The starting design is a helical minibinder of 73 residues that lays two helices against a helical patch on ClpS, the ATP-dependent Clp protease adapter protein of Candidatus Nitrosoglobus terrae. Nothing here is measured: structures and outcomes alike are computed.

Target sequence: MGWLMGKLYPDEGNKDIFAIGVAKPKIKPPSMYKVVMLNDDYTPMEFVVKILQTFFAMNLEQATRIMWQVHIEGQGICGVFTYEIAETKMAQVNEYSVNNQHPLKCILEKA

Starting binder: SRARYERLKRALRLIERYIKTRQRALKGLKRLAKRSRRNRRPYEAQIAYVERMIVLSRRYRARVKRALRRLAQ

On the binder's first helix, Ala11, Ile15 and Tyr18 cover a hydrophobic surface made of target Met45, Trp68 and Ile72, while Arg7 pairs with target Glu73. On the second, Tyr49, Arg52, Met53 and Leu56 gather around target Leu60, Ser57 and Tyr60 meet target Trp68, and Arg52 and Arg59 form salt bridges with target Glu61. Each step changes the parent sequence, the best binder so far, and is compared with it.

Step 1 makes Leu14Asn and Tyr18His. Leu14 grazes target Trp68 and His71, while Tyr18 rests on target Met45 and Trp68 and hydrogen-bonds to Glu46. The predicted effect is strongly negative, and no reliable complex emerges. Both new side chains are more polar, which probably suits this hydrophobic surface poorly.

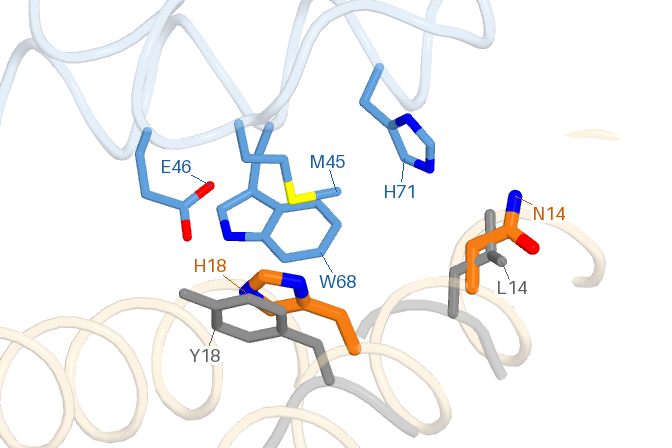
Tyr18His and Leu14Asn, with old side chains in gray, new ones in orange, and target Met45, Glu46, Trp68 and His71 in blue. The close-ups each come from a single predicted structure, whose polar contacts are dashed; the text follows the consensus of the predictions, so the two can differ.

Step 2, Ile15Phe, replaces a residue lying against target Trp68 and Ile72. By the model, this variant is far less likely to bind. Its placement is uncertain, but a rigid ring may be too bulky for the space isoleucine fills.

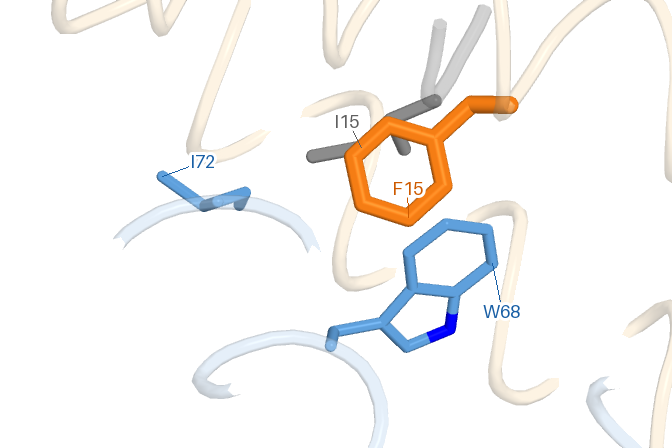
Ile15Phe beside target Trp68 and Ile72.

Step 3 combines Leu56Phe and Ala62Gln. Leu56 touches target Leu60, Glu61 and Thr64, and Ala62 has no lasting partner on the target. The modelled interaction gets stronger, and both changes enter the parent sequence. Phe56 keeps the same neighbours, Gln62 stays off the interface, and binder Arg7 loses its salt bridge. The broader ring plausibly covers the patch more fully, though this step alone cannot separate the changes.

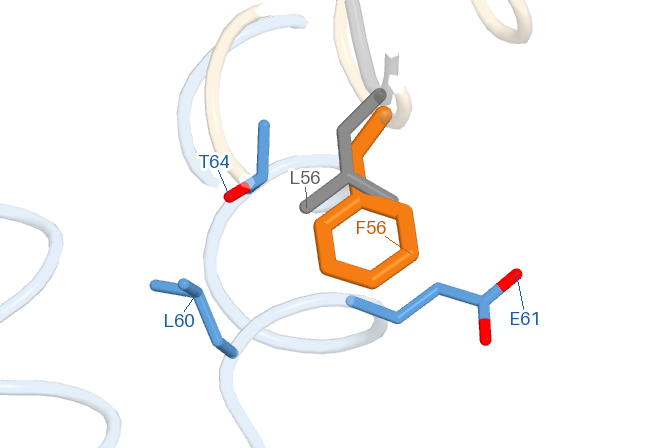
Leu56Phe against target Leu60, Glu61 and Thr64.

In step 4, Arg22Asn removes an arginine that only brushes target Glu46. The predicted effect is about neutral, so the parent sequence stays. Asn22 makes no regular contact, suggesting that the arginine contributes little here.

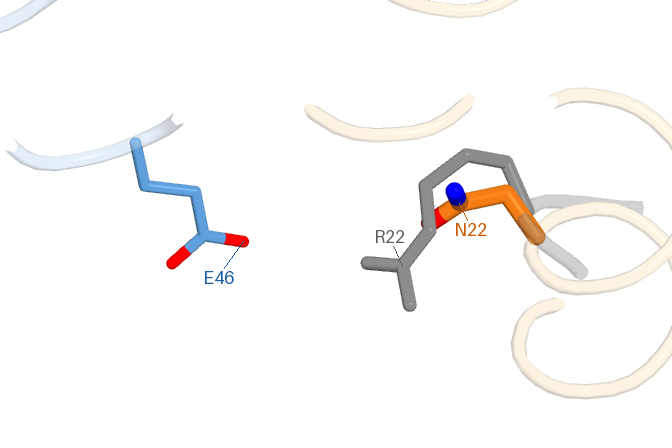
Arg22Asn near target Glu46.

Step 5 repeats Arg22Asn and adds Phe56Leu, taking the ring away from target Leu60, Glu61 and Thr64. The modelled interaction gets much weaker. Leu56 reaches the same residues, and Asn22 again has no partner. Since Arg22Asn alone is neutral, the loss points to position 56, where the extent of coverage seems to matter.

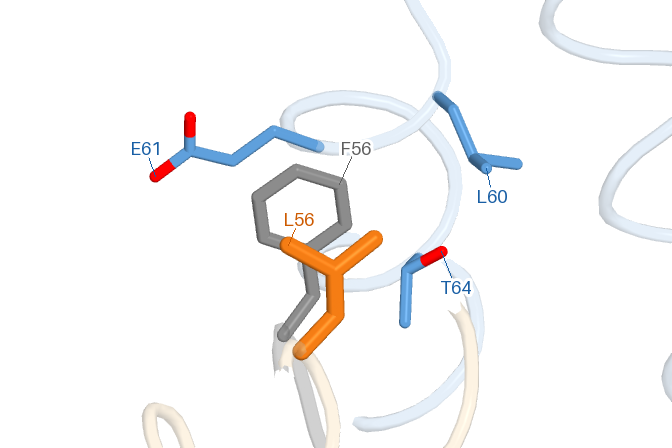
Phe56Leu with target Leu60, Glu61 and Thr64.

Step 6 brings Tyr18Trp, over target Met45 and Trp68, and Met53Asn, at a contact with target Leu60. The design becomes far less likely to bind, by the model. Trp18 retains the tyrosine's partners, while Asn53 only skims target Leu60 and Thr64. Lost hydrophobic packing at 53 is a likely cause, but the larger ring at 18 may also fit badly.

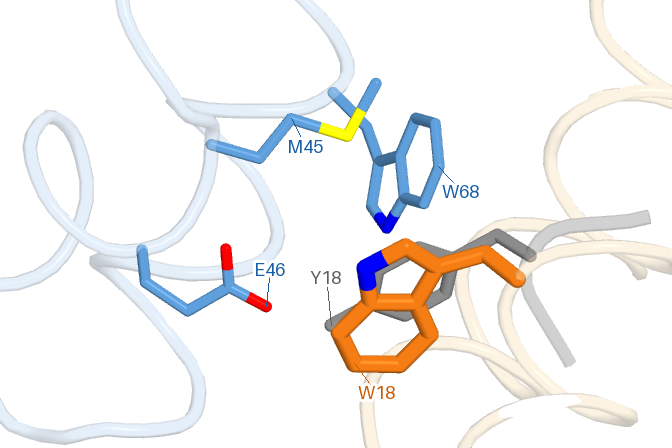
Tyr18Trp among target Met45, Glu46 and Trp68.

Step 7 pairs Met53Pro with Arg59Trp, replacing a contact with target Leu60 and a salt bridge to target Glu61. The predicted effect is sharply negative, with no dependable binding arrangement. Proline lacks the backbone hydrogen-bond donor a helix needs and may distort the second helix, and losing the charge could add to the cost.

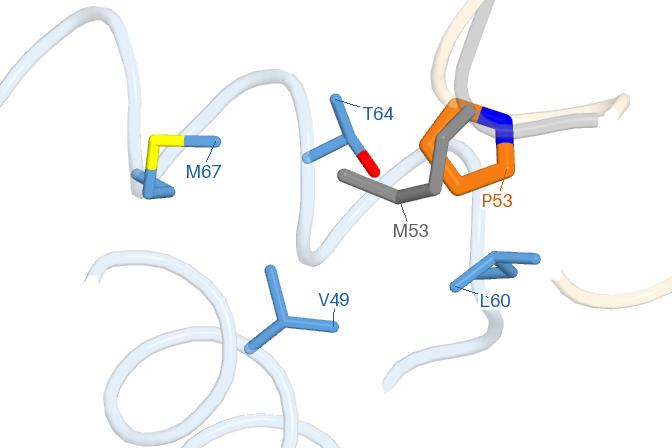
Met53Pro facing target Val49, Leu60, Thr64 and Met67.

Step 8 makes Tyr18Met and Arg52Lys. In the parent sequence, Tyr18 covers target Met45 and Trp68, and Arg52 leans on target Leu60. A much weaker modelled interaction follows. Both new residues keep those partners and binder Arg7 regains its salt bridge, so the contacts do not explain the loss. Possibly a flexible methionine cannot stand in for a flat ring.

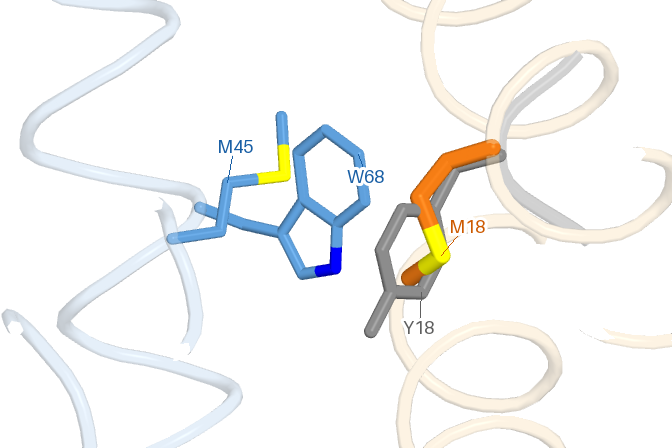
Tyr18Met over target Met45 and Trp68.

Step 9, Tyr60Leu, alters a binder residue that spans target Arg65, Trp68 and Ile72. The predicted effect is large and negative. Of these, the leucine reaches only Trp68, so the length and flat face of tyrosine appear necessary to cover the area.

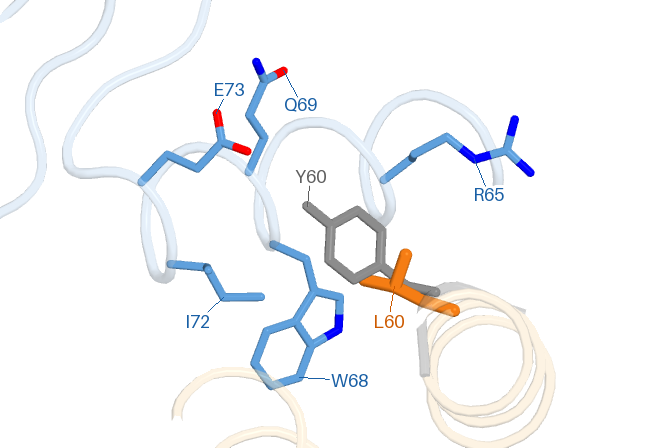
Tyr60Leu with target Arg65, Trp68, Gln69, Ile72 and Glu73.

In step 10, Tyr49Val changes a neighbour of target Leu60, and Arg59Tyr changes the charged partner of target Glu61. Binding is far less likely, by the model. The valine falls out of contact and Tyr59 scarcely reaches Glu61. Binder Met53 also shifts from target Leu60 to Glu46, and binder Tyr60 lets go of target Ile72. Lost packing and the lost salt bridge may both contribute.

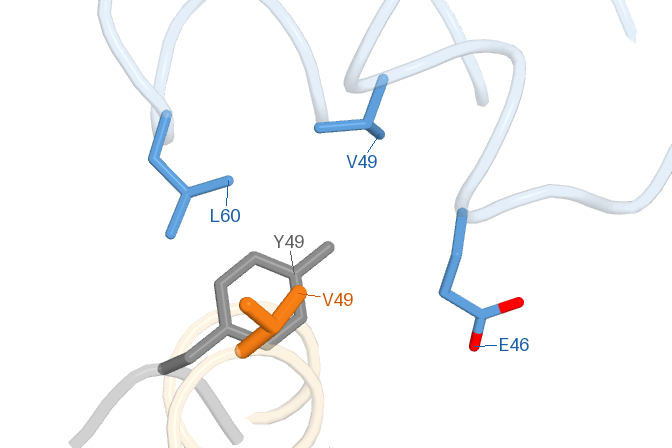
Binder Tyr49Val near target Glu46, Val49 and Leu60.

Step 11 joins Phe56Leu, on target Leu60, Glu61 and Thr64, with Arg59Lys, at the Glu61 salt bridge. The modelled interaction gets weaker. Both positions keep their contacts, binder Arg7 pairs with target Glu73 again, and binder Tyr49 gains target Glu46. As in step 5, the smaller side chain at 56 is the likely cost.

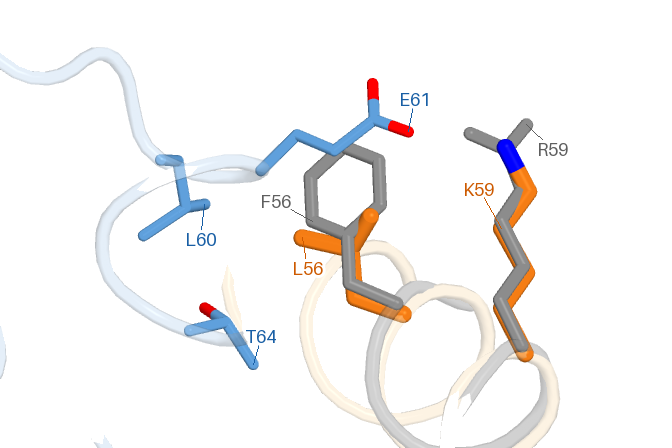
Phe56Leu and Arg59Lys beside target Leu60, Glu61 and Thr64.

Step 12 introduces Ile15Trp, against target Trp68 and Ile72, and Phe56Tyr, against target Leu60, Glu61 and Thr64. The predicted effect is strongly negative, and the binder cannot be placed with confidence. Crowding at 15 would agree with step 2, leaving the effect of tyrosine at 56 unknown.

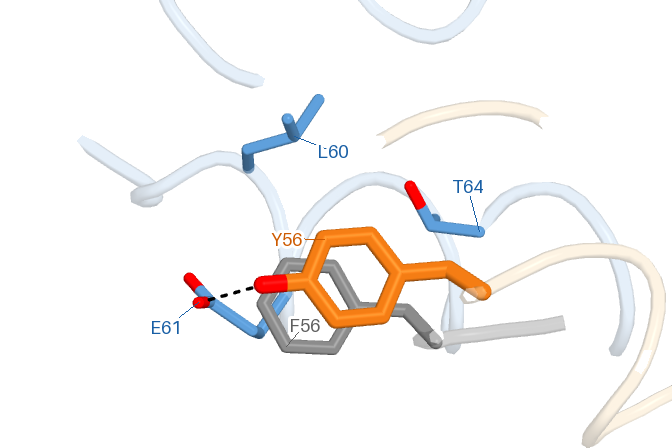
Phe56Tyr with target Leu60, Glu61 and Thr64.

Step 13, Arg52Gly, removes a side chain resting on target Leu60. The design is more likely to bind, by the model, and becomes the parent sequence. Gly52 hardly meets Leu60, but binder Met53 now touches target Val49 and binder Arg7 recovers its bridge to target Glu73. Glycine usually destabilizes helices, so the gain may come from removing bulk and letting the binder settle differently.

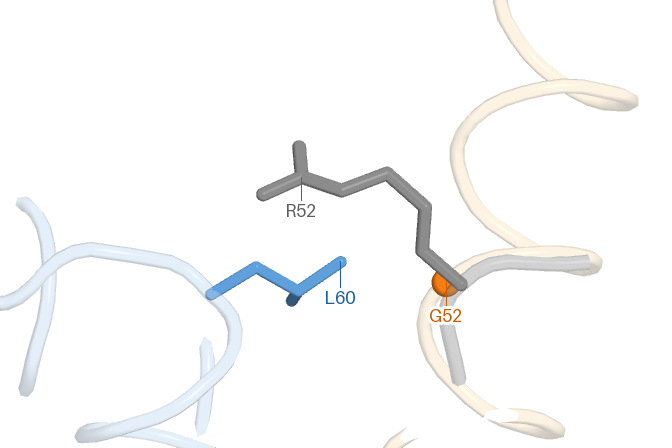
Arg52Gly next to target Leu60.

Step 14 combines Ile15Phe, at target Trp68 and Ile72, with Phe56Arg, at target Leu60, Glu61 and Thr64. The modelled interaction gets far weaker, and no convincing complex forms. Ile15Phe is damaging by itself in step 2, so this says little about arginine at 56.

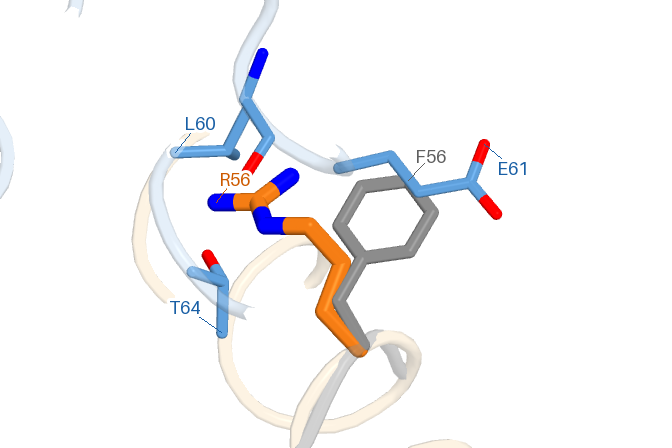
Phe56Arg, laid onto the earlier design's pose, with target Leu60, Glu61 and Thr64.

Step 15 makes Leu14Ile and Met53Leu. Leu14 lightly touches target Trp68 and His71, and Met53 sits against target Val49. The predicted effect is positive, and both changes carry forward. Ile14 now rests fully against target Trp68, and Leu53 lies along target Glu46. Either hydrophobic side chain may fit better in its new shape.

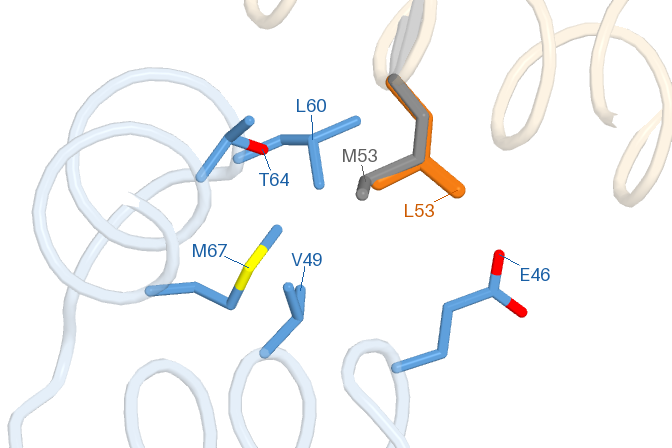
Met53Leu among target Glu46, Val49, Leu60, Thr64 and Met67.

Step 16, Tyr18Phe, deletes the hydroxyl that hydrogen-bonds to target Glu46 from the ring covering target Met45 and Trp68. The modelled interaction is about unchanged, and the parent sequence keeps tyrosine. Phe18 preserves the ring contacts, while binder Ile14 gains target His71 and binder Tyr49 gains target Glu46. The ring seems to matter more than the hydrogen bond.

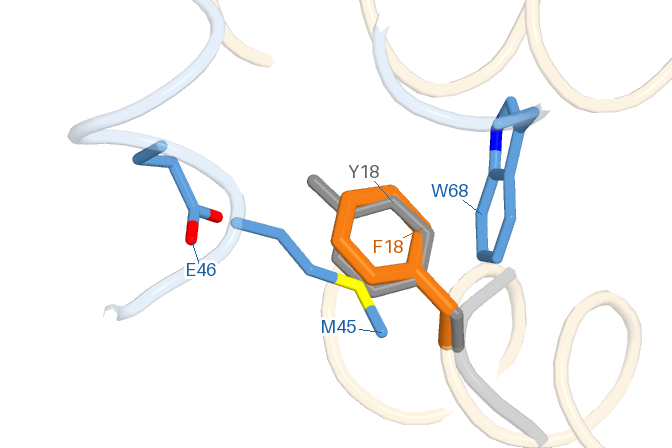
Tyr18Phe with target Met45, Glu46 and Trp68.

Step 17 makes the same Tyr18Phe change together with Ile14Met, at a contact with target Trp68. The predicted effect is roughly neutral, and neither change is kept. Phe18 holds its ring contacts, and Met14 trades Trp68 for target His71. Binder Tyr49 gains target Glu46 while binder Arg7 loses its salt bridge. Position 14 apparently accepts more than one hydrophobic shape.

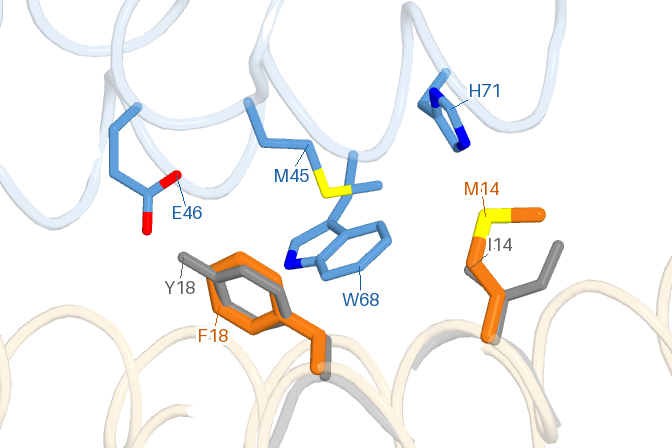
Tyr18Phe and Ile14Met beside target Met45, Glu46, Trp68 and His71.

The best design overall comes from step 15 and carries Leu14Ile, Arg52Gly, Met53Leu, Leu56Phe and Ala62Gln. By the model, it is far more likely to bind than the starting design, and its interface is predicted with confidence.

Final binder: SRARYERLKRALRIIERYIKTRQRALKGLKRLAKRSRRNRRPYEAQIAYVEGLIVFSRRYRQRVKRALRRLAQ

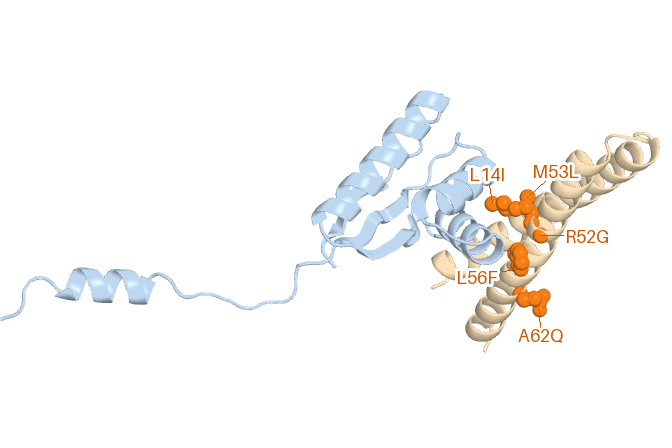
The whole final complex, with the target in pale blue, the binder in pale orange and side chains that differ from the start as orange spheres.

The predictions favor a binder that covers two hydrophobic areas of ClpS. Around target Met45, Trp68 and Ile72, they favor isoleucine at binder position 15, tyrosine or phenylalanine at 18, tyrosine at 60 and a hydrophobic residue at 14. Around target Leu60 and Thr64, they favor phenylalanine over leucine at binder position 56 and glycine over arginine at 52, with leucine or methionine nearby at 53. Binder Tyr49 and a positive charge at 59, facing target Glu61, look worth keeping, though that evidence comes from paired changes. Binder Ser57 hydrogen-bonds to target Trp68, and binder Arg7 and Arg22 pair with target Glu73 and Glu46, but none of these is shown to be essential. The clearest things to avoid are a bulky aromatic at binder position 15 and leucine in place of the ring at 56 or 60. With less certainty, the predictions also disfavor asparagine at 14 or 53, proline at 53, and histidine, methionine or tryptophan at 18.